# A nanobody against a Streptomyces oxidoreductase

We began with a nanobody whose three binding loops, helped by its framework, rested against a PPOX class F420-dependent oxidoreductase from Streptomyces.

The target: MTGLPPELRDLIESGPMAHLSTINPDGSPQVTVIWIGLDGDDLVSGHMSHHLKLRNIERDPRVVLSFDAPRVPGVLLNAYAVVRARASVQPSDDTWDLLNRLAKVYMAPDAEFPAPKGSGYIVRYSVERIGGVGPWASPSP

The starting binder: QVQLQESGGGLVQAGGSLRLSCAASGSSSSSQVFTWYRQAPGKQREWVATMGVDGSLYYASSVEGRFTLSRDNAKNTVYLQMNSLKPEDTAVYYCNLAVDKKRYWGQGTQVTVSS

The predicted pose of the binder on its target:
């Protein structure tokens, strides 16, 4: 494994709207919007509270993430990425620092995360499969 | 063009309530961070509350339990319900919206709490 496709790295680093799907106790899907970042070949997100999505992951680590690529003029169908992953939740003293790093991507280059520093949770996503439509998807036979 | 419109400020007696509104127009993105700040005369601007992109709510310790954020997605409007107001809450309240890698500020709305 030499890492994530470069084009997927570029998409994630651009600050896309990331939809995270988790599995509720009754087996139904939960979908939420999150900020997403990279740590090596893993995806990461930070959360200052122990939300339902985190409790869902702790019970069932199977998740799917979805990201739209930016609209390209003259192209009818935008590309998008779908990432199947296994996620883990860790309490962390570094959660605010992660959110602050992402604030510079999602909010503004000079932004700070607008909440007090503190501990929280980091979710790490170990990528199992990459799909969707675009250069990050495996070629079809 | 993104524009923010604050409303709901006014004069109220201590122990009273006000609801501030911050309505955003000119943006269709749902990846938005709304933040309330306040600034009392002669003081630095102070963080009050944040509604994060995932719906997480954050409050300054000075207002937690008294102030509540909520959202009307159809109107792209965030509300700050302020209960049990104290004279120390007197300030100009500013809404900030971060969207599409830019930040926008409203003009502010005055809240005055008399003893």
């Amino acid at each position: 494994m030499t890492g994530l496709p470069p084009e997927l790295r570029d998409l994630i680093e651009s600050g896309p709207m990331a939809h995270l799907s988790t599995i509720n106790p009754d087996g139904s899907p939960q979908v939420t919007v999150i900020w997403i970042g990279l740590d090596g070949d893993d995806l990461v997100s930070g959360h200052m509270s122990h939300h339902l999505k985190l409790r869902n992951i702790e019970r069932d680590p199977r998740v799917v993430l979805s990201f739209d690529a930016p609209r390209v003029p003259g192209v009818l169908l935008n590309a998008y990425a779908v990432v199947r992953a296994r996620a883990s939740v860790q309490p962390s003293d570094d959660t605010w620092d992660l959110l602050n790093r992402l604030a510079k991507v999602y909010m503004a280059p000079d932004a700070e995360f607008p909440a007090p520093k503190g501990s929280g949770y980091i979710v790490r996503y170990s990528v199992e499969r990459i799909g969707g439509v675009g250069p990050w998807a495996s070629p079809s036979p | 063009q993104v524009q923010l419109q604050e409303s709901g400020g006014g004069l109220v007696q201590a122990g009273g309530s006000l609801r501030l509104s911050c309505a955003a127009s000119g943006s269709s993105s749902s990846s938005q961070v709304f933040t309330w700040y306040r600034q009392a005369p002669g003081k630095q601007r102070e963080w009050v509350a944040t509604m994060g992109v995932d719906g997480s709510l954050y409050y300054a310790s000075s207002v937690e339990g008294r102030f509540t954020l909520s959202r009307d997605n159809a109107k792209n409007t965030v509300y700050l319900q302020m209960n049990s107001l104290k004279p120390e809450d007197t300030a100009v309240y500013y809404c900030n919206l971060a969207v599409d890698k830019k930040r926008y500020w409203g003009q502010g709305t005055q809240v005055t709490v008399s003893s």

Numbering runs sequentially along each chain, without an antibody scheme. The binder's Trp47 and Thr50 hydrogen-bonded to the backbone of target Pro114. CDR2 reached toward target Trp35 and His51, while CDR3 lay along target Met107. All structures and binding effects here were computed, and none was tested by experiment.

Each trial made replacements in the baseline, the best binder up to that point.

## The CDR2 loop

Trial 1 put aspartate in place of Ser56, which hydrogen-bonded to target His51. One would expect this variant to bind more tightly, and it became the baseline. Asp56 kept that bond and added others to target Ser49 and the backbone of Met48 and Ser49. A carboxylate probably suited this cluster of hydrogen-bond donors.

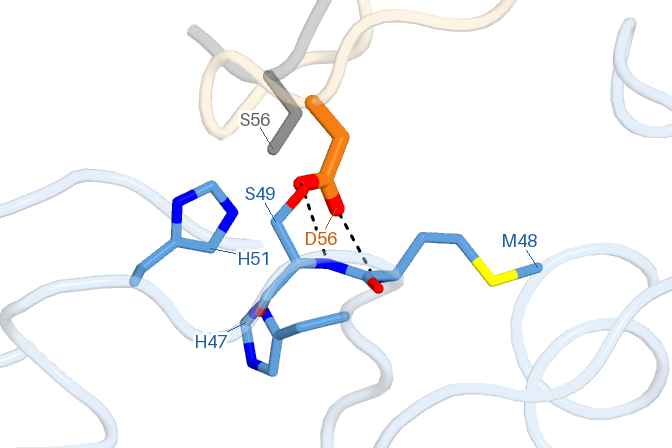
Aspartate (orange) in place of Ser56 (gray), with target His47, Met48, Ser49 and His51 (blue). In every panel, a dashed line is a polar contact in that particular model; the text counts only contacts that most of the models share.

Trial 2 put phenylalanine in place of Gly52, which had no lasting contact. The prediction was an improvement, and we carried it forward. The ring settled against target Trp35, Leu99 and Phe113, apparently filling hydrophobic space that glycine left empty. Nearby, binder Asp54 traded a hydrogen bond to target His47 for one to His51, and binder Asp56 let go of target Met48.

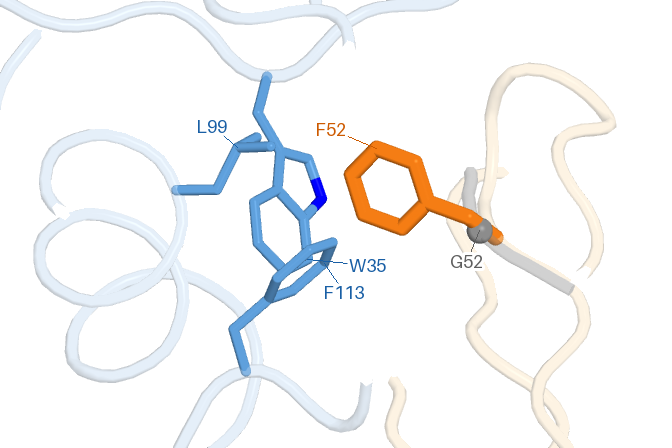
Phenylalanine in place of Gly52, with target Trp35, Leu99 and Phe113.

## CDR1 and the neighboring loops

Trial 3 put valine in place of Ser31, which rested on target Met17. In the model, this plausibly bound about as well, and the baseline stayed. Val31 made no persistent contact, suggesting that the serine's had mattered little.

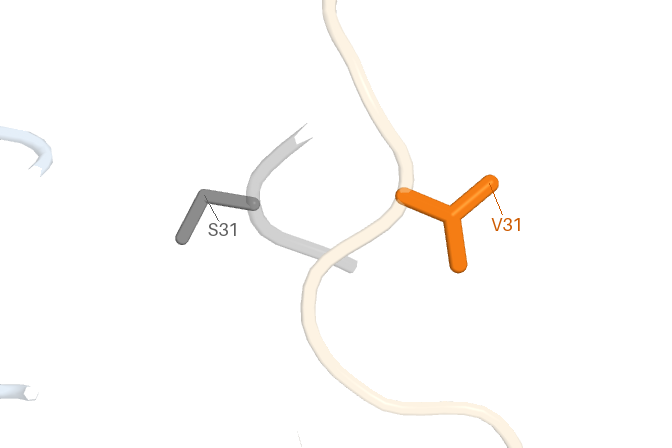
Valine in place of Ser31, with the old binder laid onto the new pose.

Trial 4 put alanine in place of Ser30, proline in place of Asp56, phenylalanine in place of Tyr58 and leucine in place of Lys101. On the target, the serine grazed Met17 and Val33, the aspartate bonded to Ser49 and His51, the tyrosine covered Met48, Phe113, Ala115 and Pro116, and the lysine bonded to Ser14's backbone. One would expect far weaker binding than the baseline's. No reliable pose emerged, so contacts could not explain the result.

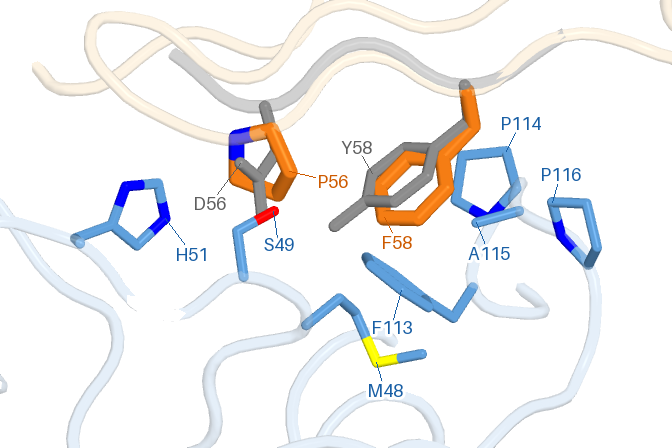
Phenylalanine in place of Tyr58 and proline in place of Asp56, laid onto the earlier pose near target Met48, Ser49, His51 and Phe113.

Trial 5 put threonine in place of Ser29, glutamate in place of Asp56, leucine in place of Lys101 and arginine in place of Lys102. Their respective target partners had been Met17 (faintly), Ser49 and His51, Ser14, and Met107. The prediction was a large regression. Glu56 and Arg102 preserved the hydrogen bonds, while Leu101 left target Ser14 for the stretch from Val105 to Pro109. That shift may have hurt, but it was not isolated.

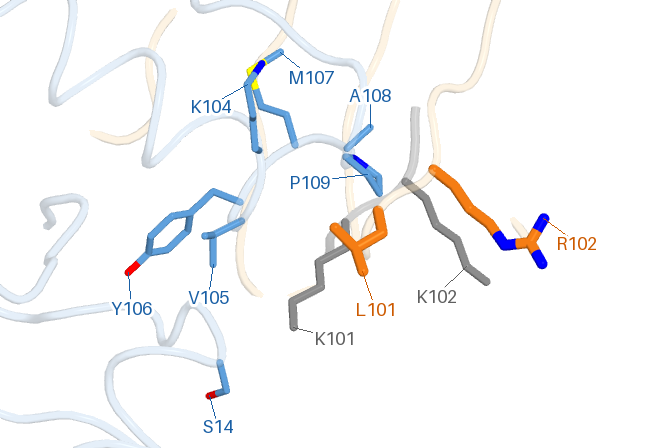
Leucine in place of Lys101 and arginine in place of Lys102, with target Ser14, Val105, Met107 and Pro109.

Trial 6 put asparagine in place of Ser28, isoleucine in place of Ser30, glycine in place of Ser31 and phenylalanine in place of Val53. Ser28 had no regular partner, Ser30 grazed target Met17 and Val33, Ser31 met target Met17, and Val53 met target Trp35. As modeled, this plausibly bound better, and all four entered the baseline. Phe53 spread across target Met17, Val33, Ile34 and Trp35, with Ile30 joining it on the first two. Fuller coverage of this hydrophobic patch probably helped.

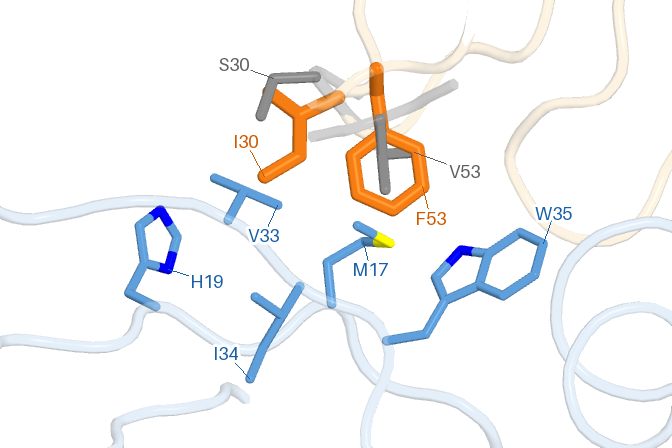
Phenylalanine in place of Val53 and isoleucine in place of Ser30, with target Met17, Val33, Ile34 and Trp35.

Trial 7 restored serine in place of Ile30, which leaned on target Met17 and Val33. One would expect about equally tight binding, and the baseline kept isoleucine. Serine held only target Val33, so the larger side chain seemed dispensable.

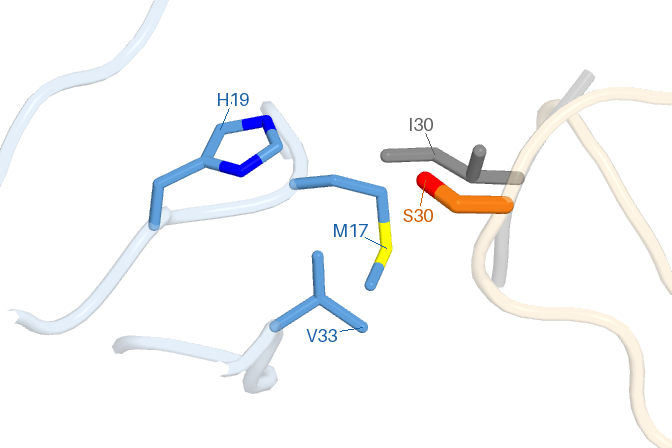
Serine in place of Ile30, with target Met17, His19 and Val33.

## The end of CDR3

Trial 8 put methionine in place of Arg103, which lay against target Ala108. The prediction was essentially no change, and arginine stayed. Methionine made the same contact, suggesting that charge was unnecessary here.

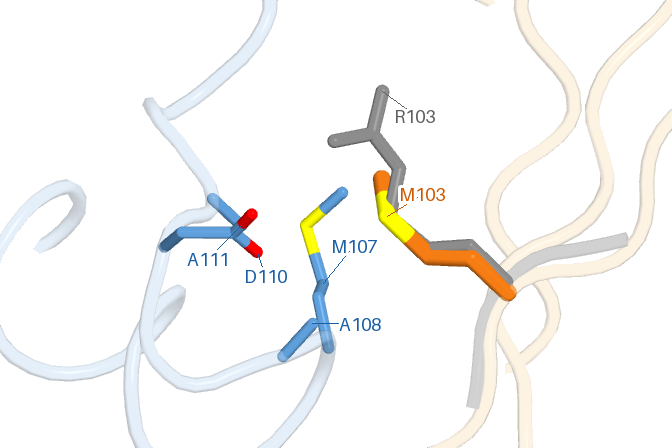
Methionine in place of Arg103, with target Met107, Ala108, Asp110 and Ala111.

## Around target Trp35 and His51

Trial 9 put proline in place of Phe52, which touched target Trp35 and Phe113. In the model, this plausibly bound far worse than the baseline. Proline held neither partner. Losing the aromatic packing was the likely cause, perhaps compounded by a constrained backbone.

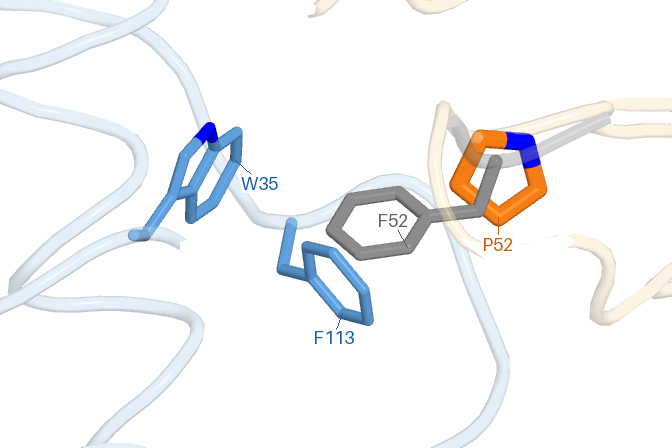
Proline in place of Phe52, with target Trp35 and Phe113.

Trial 10 restored valine in place of Phe53, which spanned target Met17, Val33, Ile34 and Trp35. One would expect weaker binding than the baseline's. Valine reached only target Val33, and binder Ile30 lost its packing too. This single reversal suggested that the ring had contributed to the gain in trial 6.

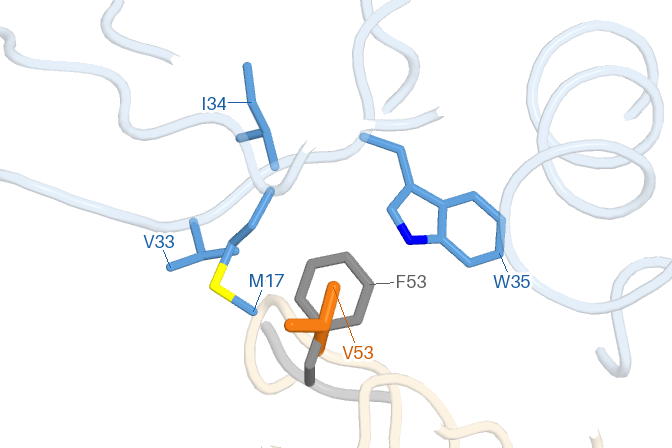
Valine in place of Phe53, with target Met17, Val33, Ile34 and Trp35.

Trial 11 put glutamate in place of Asp54, which hydrogen-bonded to target His51. The prediction was a steep drop from the baseline. Glu54 found no stable partner. With the charge unchanged, the extra methylene probably carried the carboxylate out of position.

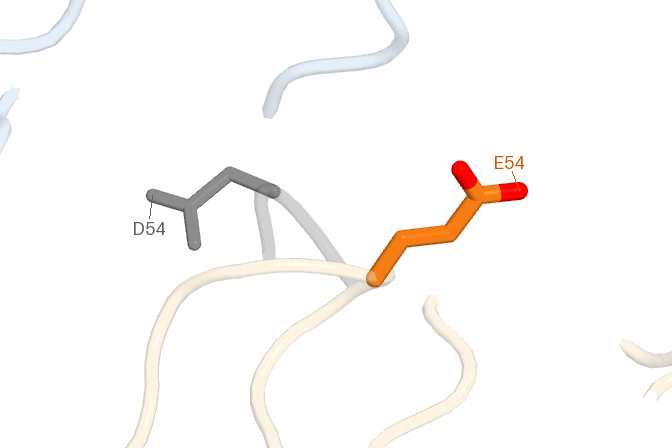
Glutamate in place of Asp54, with the old binder laid onto the new pose.

## Across the binding face

Trial 12 put leucine in place of both Ile30 and Phe52, asparagine in place of Asp54 and aspartate in place of Lys101. On the target, the first pair had touched Met17, Val33, Trp35 and Phe113, the aspartate His51, and the lysine Ser14, Gly15 and Tyr106. As computed, this plausibly bound far worse. Without a trustworthy pose, we could not trace the cause.

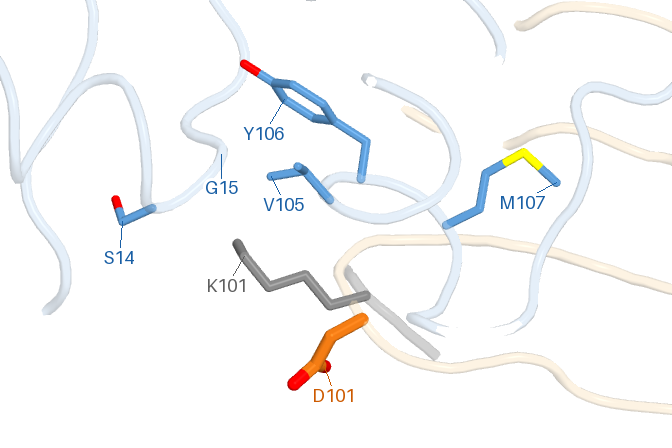
Aspartate in place of Lys101, laid onto the earlier pose near target Ser14, Gly15 and Tyr106.

Trial 13 put valine in place of both Ile30 and Ala98, glutamate in place of Asp56 and glutamine in place of Tyr58. On the target, the isoleucine had met Met17 and Val33, the alanine Met107, the aspartate Ser49 and His51, and the tyrosine Met48, Phe113, Ala115 and Pro116. One would expect much weaker binding. Glu56 and Val98 kept their partners, but Val30 disengaged and Gln58 missed target Phe113 and Pro116. Reduced packing may have contributed, though no single replacement could be blamed.

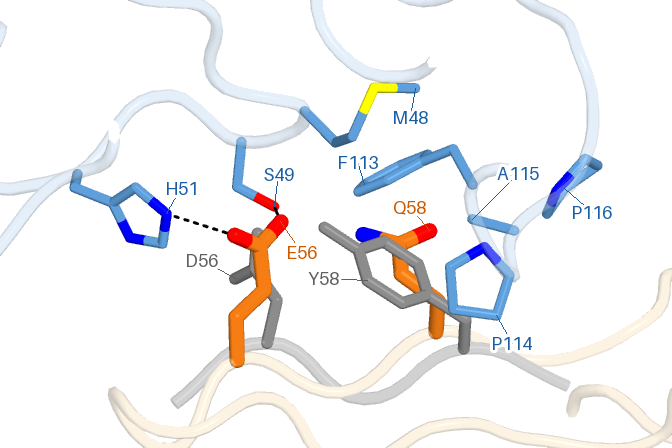
Glutamine in place of Tyr58 and glutamate in place of Asp56, with target Met48, His51, Phe113 and Pro116.

Trial 14 put valine in place of Thr35, tyrosine in place of Phe52, asparagine in place of Tyr58 and threonine in place of Lys101. Thr35 had brushed target Pro114, both old rings had touched target Phe113, and Lys101 had bonded to target Ser14, Gly15 and Tyr106. The prediction was a large regression. Val35 rested on target Pro114, but Tyr52 lost target Trp35, Asn58 retained only target Ala115, and Thr101 lacked the lysine's hydrogen bonds. Any of these losses could have mattered.

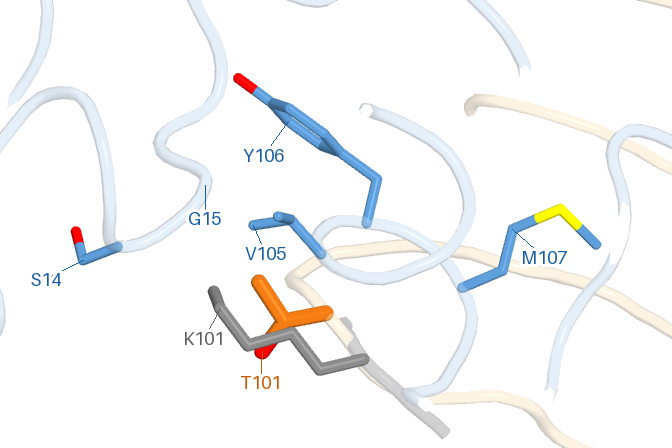
Threonine in place of Lys101, with target Ser14, Gly15 and Tyr106.

Trial 15 put proline in place of Phe53, the ring over target Met17 and Val33 through Trp35. In the model, this plausibly bound far worse than the baseline. Proline only skimmed target Val33, and binder Asp54 lost target His51. A distorted loop might explain why it fared worse than valine.

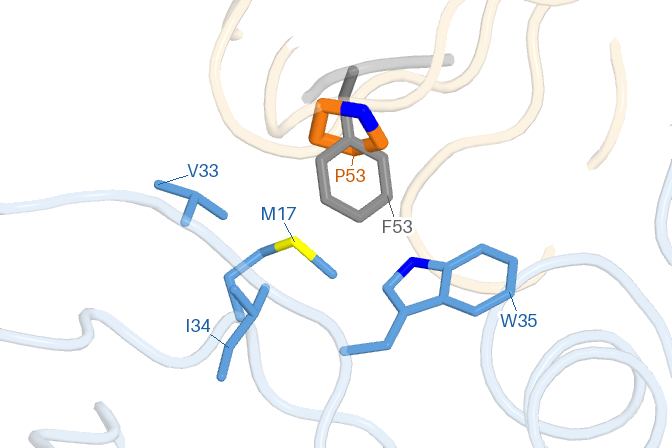
Proline in place of Phe53, with target Met17, Val33, Ile34 and Trp35.

Trial 16 put leucine in place of both Thr35 and Asp56, methionine in place of Asp100 and valine in place of Arg103. Their respective target partners had been Pro114 (lightly), Ser49 and His51, Tyr106 (lightly), and Ala108. One would expect far weaker binding. Leu35 reached target Met107 and Pro114, and Met100 made a backbone bond with target Tyr106. However, binder positions 47, 54 and 56 lost hydrogen bonds, which the new contacts apparently could not offset.

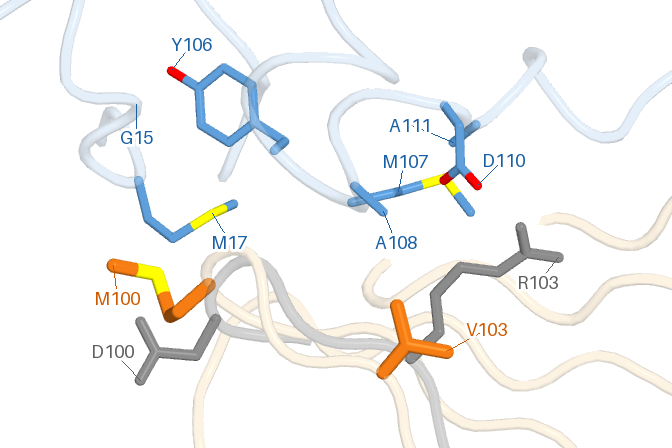
Valine in place of Arg103 and methionine in place of Asp100, with target Tyr106, Met107 and Ala108.

## The whole interface

The best design came from trial 6 and included the replacements from trials 1 and 2. Its interface was confidently modeled, and it was predicted to bind far better than the start.

Its sequence: QVQLQESGGGLVQAGGSLRLSCAASGSNSIGQVFTWYRQAPGKQREWVATMFFDGDLYYASSVEGRFTLSRDNAKNTVYLQMNSLKPEDTAVYYCNLAVDKKRYWGQGTQVTVSS

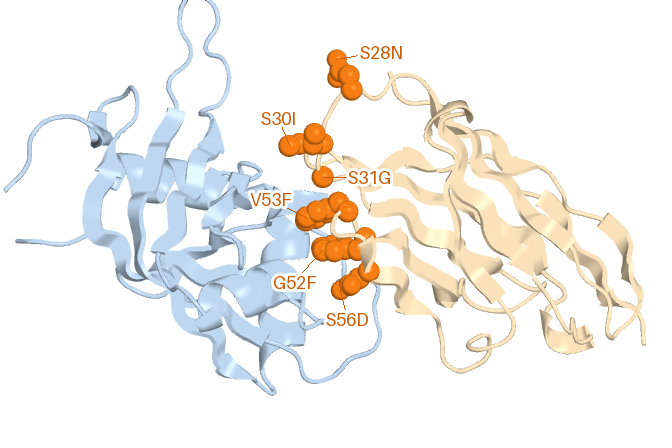
The final complex, with the target pale blue, the binder pale orange and side chains that differ from the start as orange spheres.

So what did this target want? The predictions favored phenylalanines at binder positions 52 and 53, covering the hydrophobic surface around target Trp35, and short carboxylates at 54 and 56, hydrogen-bonding around target His51. They also appeared to favor keeping binder Tyr58 and Lys101, although those were only ever replaced alongside other residues. Binder Trp47, Thr50 and Lys102 completed the interface with hydrogen bonds to the target backbone.

Binder positions 30, 31 and 103 tolerated the single replacements tried. The predictions argued against proline at 52 or 53, a smaller side chain at 53, and a longer acid at 54.